Student: The target is a septum formation-related domain-containing protein from Psychrobacter: MKYRWVAMMMLAILGVSCSQQDSQSIVVDSEVNDLLVGMCFDDPSEEDIIIDEARNTAADNFPIVDCQALHDNEIYYIFNLPEAKEYVETETLLNSMLDVCEDKFKGYVGKSYKKSYYEMSVLTPTVTSWEDGDREVVCYAFHPNGKKIDFPLKDINE

The starting binder is: DDPKDEYRKLLVEILKFLQKLLSSSKSGKSRIYLKLTKVKSESDSSSSKIQYEVKANDDVYEIIMDNLNKEAKEKQ

The two are predicted to dock like this:
Amino acid sequence: MKYRWVAMMMLAILGVSCSQQDSQSIVVDSEVNDLLVGMCFDDPSEEDIIIDEARNTAADNFPIVDCQALHDNEIYYIFNLPEAKEYVETETLLNSMLDVCEDKFKGYVGKSYKKSYYEMSVLTPTVTSWEDGDREVVCYAFHPNGKKIDFPLKDINE
Amino acid sequence: DDPKDEYRKLLVEILKFLQKLLSSSKSGKSRIYLKLTKVKSESDSSSSKIQYEVKANDDVYEIIMDNLNKEAKEKQ
């Protein structure tokens, strides 16, 4: 049993609603739940936790937005941790995640993480989702002062 | 001390603490969103310490803040 949220995306989304509101960058959380390198997303707000648990939408409530519009975060790498049955050595595991994200930063942004102006963090599995087989780690970058930016970070070399 | 090393160490400590709390609370969340952003200090010209704001999922944020407040009281 790999990833519950991935499987739901393939089946549960069939034509739920094509309201065609034509919102350009509307968060399409209920229709497509895959996070991809190059996507931008906003910080979840205090009110974003609503909803529709049945859809497991929102990739846990991460509003996807156009990177040319104001946004908080940009995804620059996605990987899976090695299969392991137990979530032990939490600090070691977290450091291994961050080592990968730090290593992949330069290839995307153009400048090494240590020399870049931008910061990074990770979306990590929880102990609960780990027990369900989730191993996915998402590396994302953001402005160190929490400012929104309206341009992609790819190859920005800063 | 490299500021990015300090950021990373703090991030790891908070994430490690949060994973422990979530496992005991039976949260249904499938992933953790957490990052630290610098707070602009305007009172002093040179703070001896970088101040951070924690940004996380809402219920996660409350759990962290509750525990940090308890720790601060115990260290008095």
């Amino acid at each position: 049993m790999k990833y519950r949220w991935v499987a739901m995306m393939m089946l549960a989304i069939l034509g739920v609603s094509c309201s065609q509101q034509d919102s350009q960058s509307i968060v399409v959380d209920s229709e497509v739940n895959d996070l991809l390198v190059g996507m931008c997303f906003d910080d979840p707000s205090e009110e974003d936790i609503i909803i529709d648990e049945a859809r497991n939408t929102a990739a846990d409530n991460f509003p996807i937005v156009d990177c040319q519009a104001l946004h908080d975060n940009e995804i620059y790498y996605i990987f899976n941790l090695p299969e392991a049955k137990e979530y032990v050595e939490t600090e070691t595991l977290l450091n291994s995640m961050l080592d990968v994200c730090e290593d992949k930063f330069k290839g995307y942004v153009g400048k090494s993480y240590k020399k870049s102006y931008y910061e990074m963090s990770v979306l990590t599995p929880t102990v609960t989702s780990w027990e369900d087989g989730d191993r996915e780690v998402v590396c994302y970058a953001f402005h160190p002062n929490g400012k929104k930016i309206d341009f992609p970070l790819k190859d920005i070399n800063e | 001390d490299d500021p990015k090393d300090e950021y990373r160490k703090l991030l790891v400590e908070i994430l490690k603490f949060l994973q422990k709390l979530l496992s005991s609370s039976k949260s249904g969340k499938s992933r953790i969103y957490l990052k630290l952003t610098k707070v602009k200090s305007e009172s002093d010209s040179s703070s001896s310490k970088i101040q951070y704001e924690v940004k996380a999922n809402d219920d996660v944020y409350e759990i962290i803040m509750d525990n940090l407040n308890k720790e601060a009281k115990e260290k008095q």

Where do they meet?

Tutor: The binder's first helix lies along the target helix carrying E91, L94 and L98. The following loop and strand cross target residues F62, L123, Y140 and F142, among acidic groups such as D43, D60 and E136. Every structure and outcome here is predicted, not measured. Each trial is compared with the baseline, the best design so far.

Student: What do the binder changes K16Y, K35R and K38Y do together?

Tutor: They are predicted to weaken binding. In the helix, Y16 gives up lysine's salt bridge to target E91. In the strand, R35 adds a salt bridge to target D72, and Y38 adds a hydrogen bond to target E119. But the binder also moves, and its Y7 loses a hydrogen bond to the target backbone. No single change can be blamed.

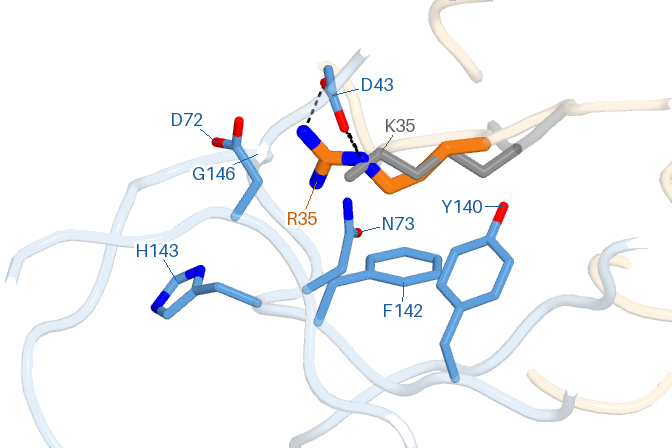
K35R near target D43, D72, N73 and F142, with the old side chain gray, the new one orange and target residues blue. Dashes in these pictures mark polar contacts in a single prediction; some don't hold up in repeat predictions, and the text doesn't count them.

Student: What about I32V, in the loop?

Tutor: Predicted binding is unchanged. Like isoleucine, valine touches target T126 and makes a backbone hydrogen bond with target T124, so the extra carbon seems dispensable. The baseline stays.

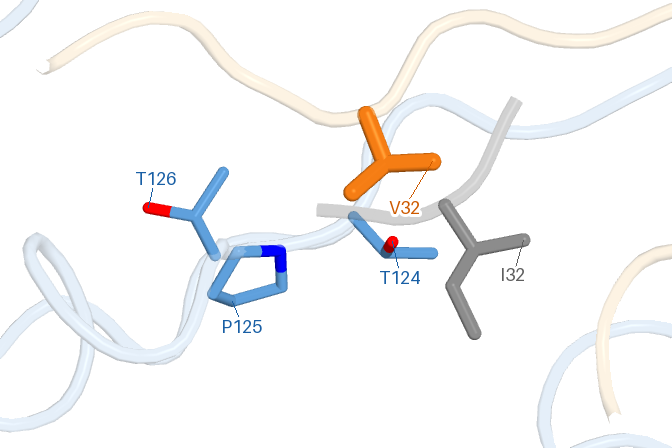
I32V beside target T124, P125 and T126.

Student: And Y7K, K16N and R31Y?

Tutor: This set is predicted to destabilize the complex. K7 gains a salt bridge to target E119, but N16 loses one to target E91, and Y31 loses those to target D60 and E136. The binder also shifts. Giving up charge pairs on an acidic surface may be the cost, though the changes aren't separated.

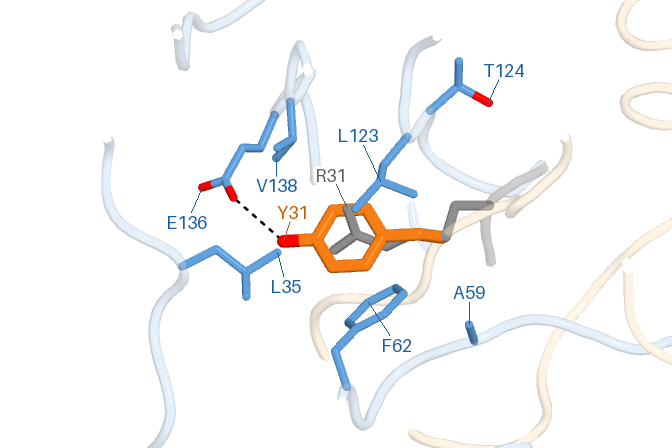
R31Y among target L35, F62, L123 and E136.

Student: What does R31H do alone?

Tutor: Predicted binding is reduced. Arginine lies against target F62 and L123 and pairs with D60 and E136, whereas histidine touches only target T124 in a shifted complex. Shorter and mostly uncharged, it probably cannot serve those carboxylates.

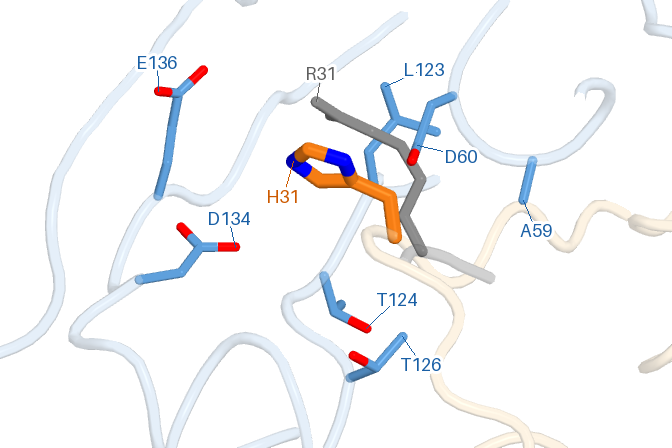
R31H near target D60, L123, T124 and E136.

Student: How do K4R, L11F and L34R fare?

Tutor: They are predicted to be severely harmful, and no reliable bound arrangement emerges. In the baseline, K4 hydrogen-bonds to the target backbone at Y113, S116 and Y118, L11 rests against target L98 and S121, and L34's backbone bonds to target S121 and Y140. Larger side chains might crowd any of these spots, but there are no new contacts to check.

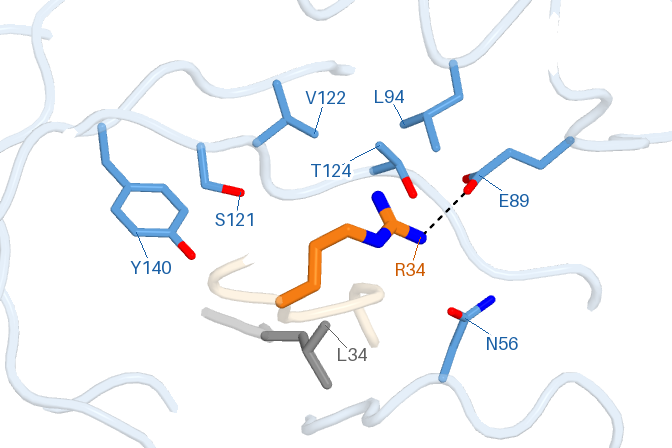
L34R with target L94, S121, V122 and Y140.

Student: And L34S by itself?

Tutor: It is predicted to weaken binding sharply. Serine keeps both backbone hydrogen bonds, so those don't explain it. The binder moves, and its K4, Q19 and Y33 each lose a contact. Leucine's hydrophobic bulk may hold this strand in shape, a job neither serine nor arginine would suit.

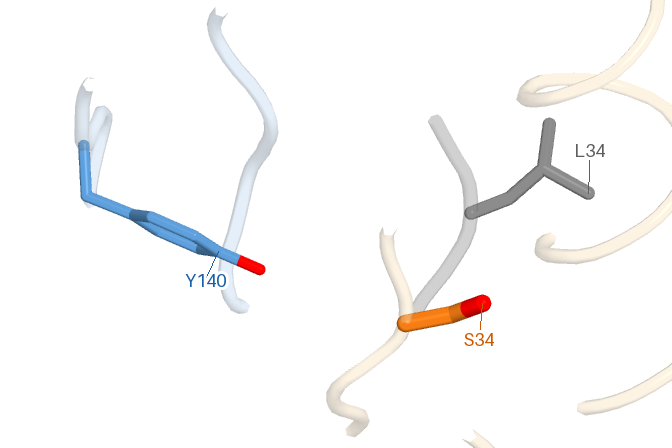
L34S beside target Y140.

Student: What happens with Y33I, next door in the loop?

Tutor: That change is predicted to destabilize the complex. Tyrosine contacts target F41, D43, P44, F62, L123 and Y140, and hydrogen-bonds to D43. Isoleucine keeps only P44 and F62. Hydrophobicity alone seems insufficient where a long ring with a polar tip can fit.

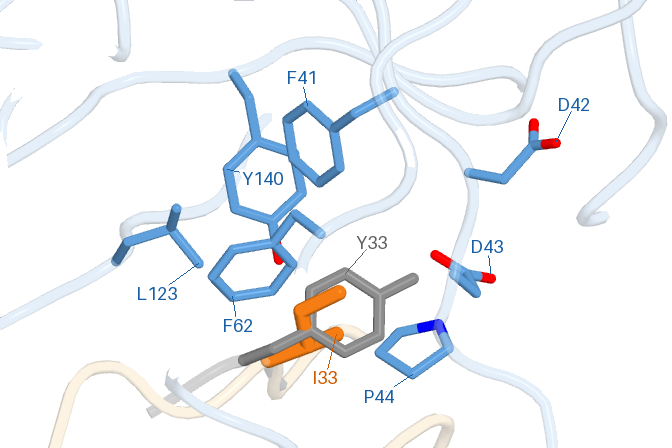
Y33I among target F41, D43, P44, F62, L123 and Y140.

Student: What about R31N, Y33M and K38N?

Tutor: Together they are predicted to be harmful. M33 keeps much of tyrosine's packing but loses target F41 and the hydrogen bond to D43. N31 makes no salt bridges and only grazes the target. N38 adds a hydrogen bond to target N145, which apparently doesn't make up for the losses.

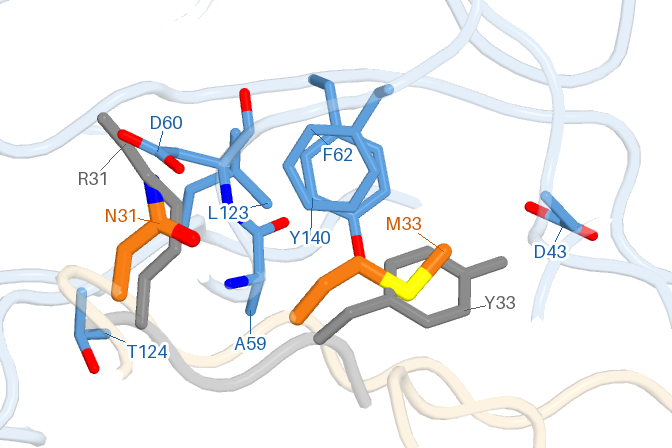
Y33M and R31N near target D43, D60, F62, L123 and Y140.

Student: And Y7L, L36F and K55L?

Tutor: Predicted binding is reduced. L7 loses the hydrogen bond to the backbone of target M120 and hardly reaches E119. Position 36 only brushes target F142 either way. L55, in the second strand, trades a salt bridge to target D43 for simple contact. The binder shifts too, and the cost can't be assigned to one change.

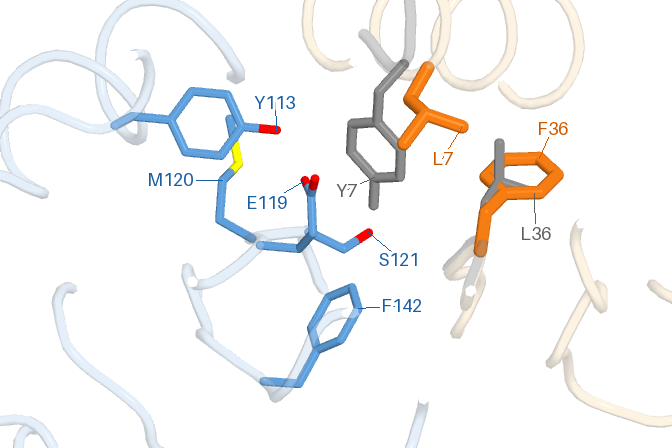
Y7L and L36F near target E119, M120 and F142.

Student: What does Y7I do alone?

Tutor: It is predicted to weaken binding. Isoleucine still touches target E119 but, like leucine, cannot hydrogen-bond to M120 with its side chain. That bond probably matters, although lysine retained it in a set that also fell short.

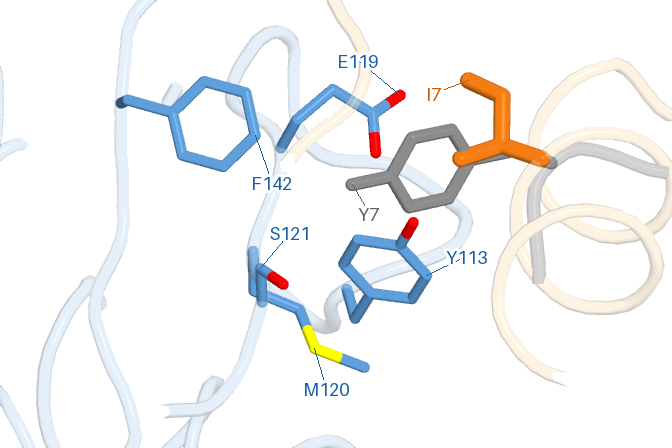
Y7I beside target Y113, E119 and M120.

Student: How about R31K?

Tutor: It is predicted to be harmless here. Lysine loses target D60 but keeps the salt bridge to E136 and adds one to D134, while still touching F62 and L123. A long, positive side chain seems enough in this setting. With no clear gain, the baseline keeps arginine.

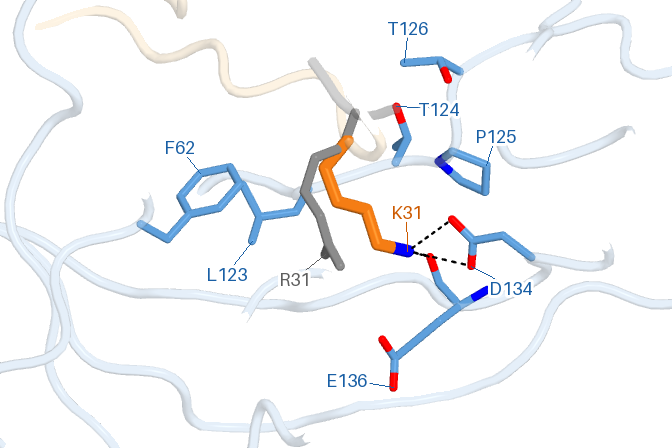
R31K among target F62, L123, D134 and E136.

Student: And K55E?

Tutor: The charge reversal is predicted to destabilize the complex. A salt bridge to target D43 becomes two negative charges side by side, and the binder shifts, its Y33 losing contact with target F41. Repulsion is the likely cause.

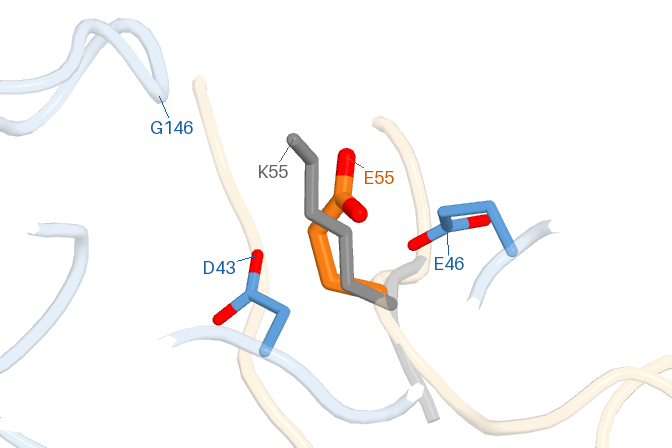
K55E near target D43 and E46.

Student: What do L11R, V12D and L36R do?

Tutor: Predicted binding is greatly reduced, with no dependable placement of the binder. L11 and V12 normally cover target L98 and L94, while L36 has little contact. Burying charges against those leucines would be costly, though the change at 36 could also disturb the binder's fold.

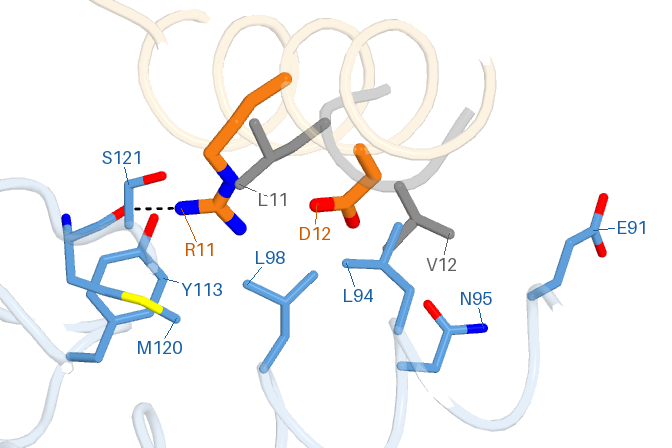
L11R and V12D facing target E91, L94, L98 and S121.

Student: What about K16I, K35R and D59L?

Tutor: These are predicted to strengthen binding, and all three enter the baseline. I16 keeps contact with target T90 and E91 without the salt bridge. R35 pairs with both target D43 and D72 and lies against Y140 and F142, though it loses a hydrogen bond to N73. L59, in the second helix, has no lasting target contact, just like the aspartate. Elsewhere, binder R31 gains target D134 and Y33 bonds to target N73. K35R also appeared in a losing set, so I can't credit it alone.

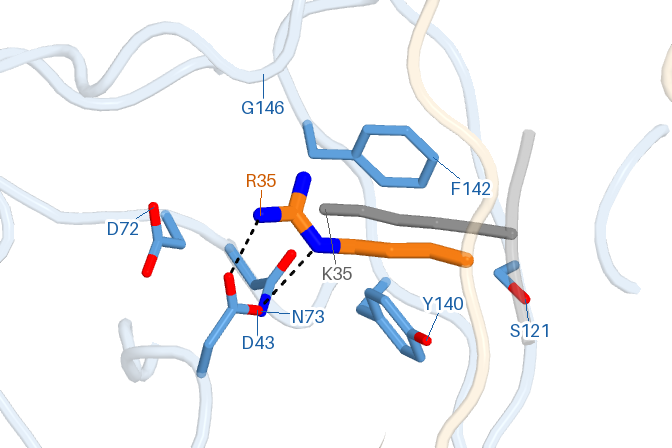
K35R among target D43, D72, Y140 and F142.

Student: From there, how do I32V, Y33F and D58P fare?

Tutor: They are predicted to destabilize the complex markedly, and the binder settles into a different arrangement. Without the hydroxyl, F33 loses hydrogen bonds to target D43 and N73, and it also leaves F41 and Y140. V32 still touches target T126. P58 loses a faint contact with target I49, and proline may strain the second helix. Valine was tolerated earlier, which makes the other two likelier causes.

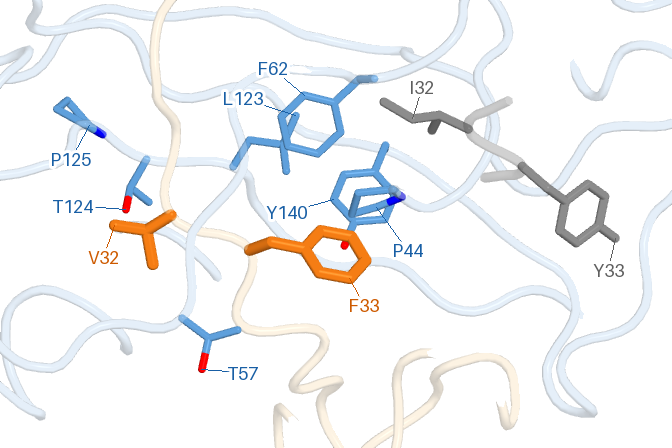
Y33F and I32V near target P44, T57, F62 and T124, with the old binder laid onto the new pose.

Student: And K55I?

Tutor: Predicted binding is unchanged, so lysine stays. In this baseline K55 only skims target D43, and isoleucine rests against it with some movement of the binder. There is no salt bridge left to lose, and unlike glutamate, isoleucine brings no repulsion.

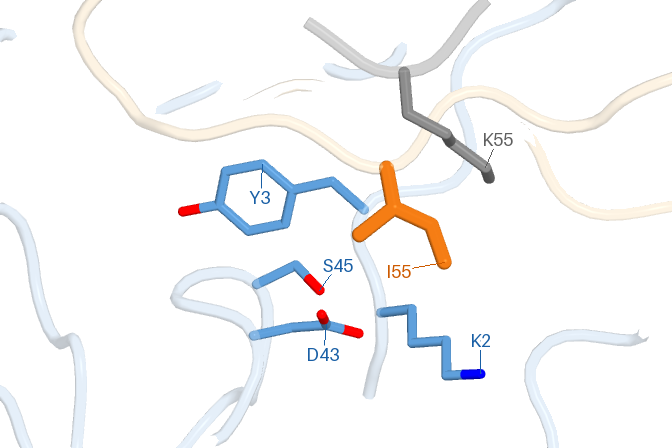
K55I near target D43 and S45.

Student: What does S30K do, in the loop?

Tutor: It is predicted to be helpful and joins the baseline. Serine's hydrogen bond to the backbone of target A58 gives way to lysine's contact with A59, and binder I32 loses its packing against target T126. That hardly explains the gain. Extra positive charge near acidic target residues may help, but no salt bridge from K30 appears.

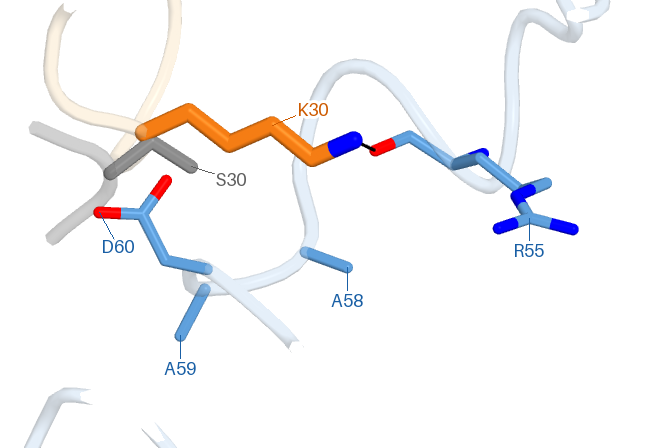
S30K near target A58, A59 and D60.

Student: What about R31K, I32V and D58P on that baseline?

Tutor: The combination is predicted to weaken binding. Arginine now pairs with target D60, D134 and E136, while lysine keeps only the D134 salt bridge. V32 gains a backbone bond with target T124, and P58 touches target S45, E46 and I49, but binder Q19 and L22 lose contact with target T126. The lost charge pairs may contribute.

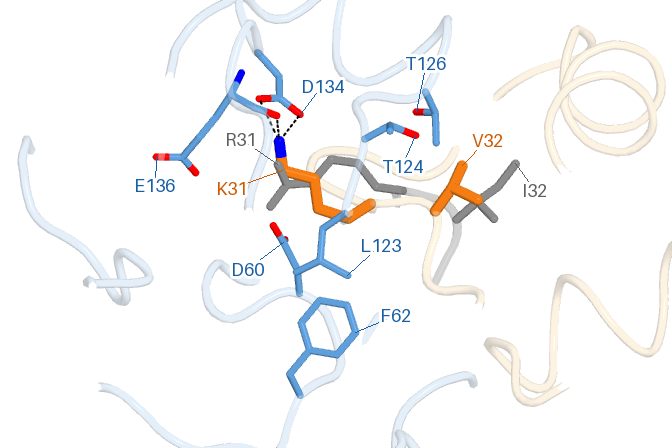
R31K and I32V near target D60, T124, D134 and E136.

Student: And R31K alone in this setting?

Tutor: Predicted binding is reduced. Lysine pairs with target D134 and E136 but loses the D60 salt bridge, and binder L22, G28 and K29 lose contacts with target T126, T128 and D132. The same change was harmless earlier, when arginine had fewer partners. Its broad guanidinium group now engages all three carboxylates, which lysine apparently cannot match.

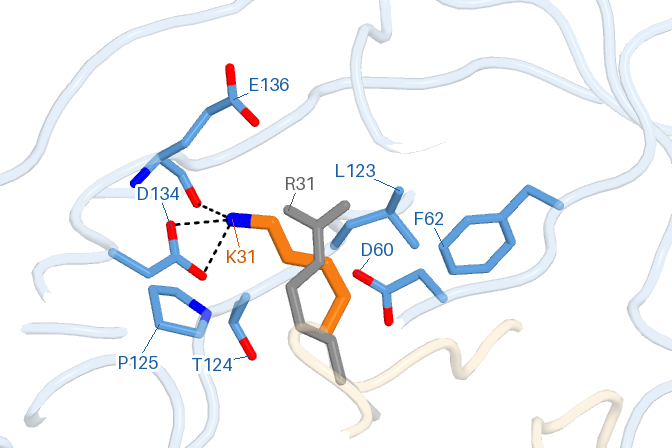
R31K among target D60, F62, D134 and E136.

Student: Which design comes out best overall?

Tutor: The one carrying K16I, S30K, K35R and D59L: DDPKDEYRKLLVEILIFLQKLLSSSKSGKKRIYLRLTKVKSESDSSSSKIQYEVKANDLVYEIIMDNLNKEAKEKQ

Its predicted binding is improved over the start, and its interface is modelled with confidence.

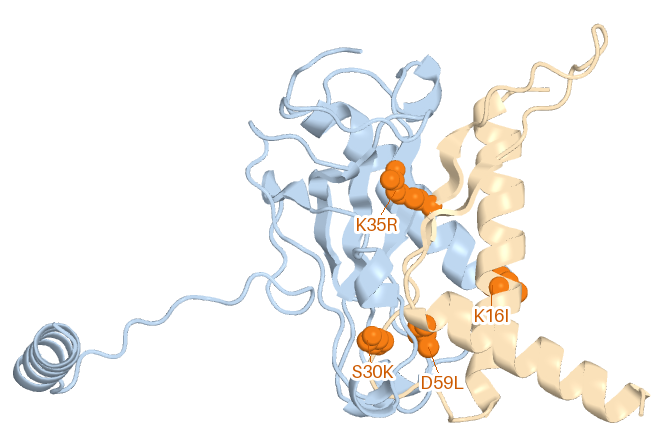
The whole final complex, with the target pale blue, the binder pale orange and side chains that differ from the start as orange spheres.

Student: So what does this target want from a binder?

Tutor: The predictions favor hydrophobic contact bordered by positive charge. On the binder's first helix, that means uncharged, nonpolar residues at 11, 12, 15 and 16 facing the target around L94, and tyrosine at 7 bonding to the target backbone. Binder K4, R8 and Q19 supply polar contacts, though none is tested alone.

In the loop and strand, they favor arginine at 31 for target D60, D134 and E136, tyrosine at 33 for both packing and hydrogen bonds, and leucine at 34. Lysine at 30 helps for unclear reasons, and arginine at 35 fits target D43 and D72, though its benefit isn't isolated. Positions 32 and 55 tolerate valine and isoleucine respectively.

They disfavor short or neutral residues at 31, aliphatic replacements for either tyrosine, serine at 34 and a negative charge facing target D43. Charges at 11 and 12 and proline at 58 look risky too, though they appear only alongside other changes.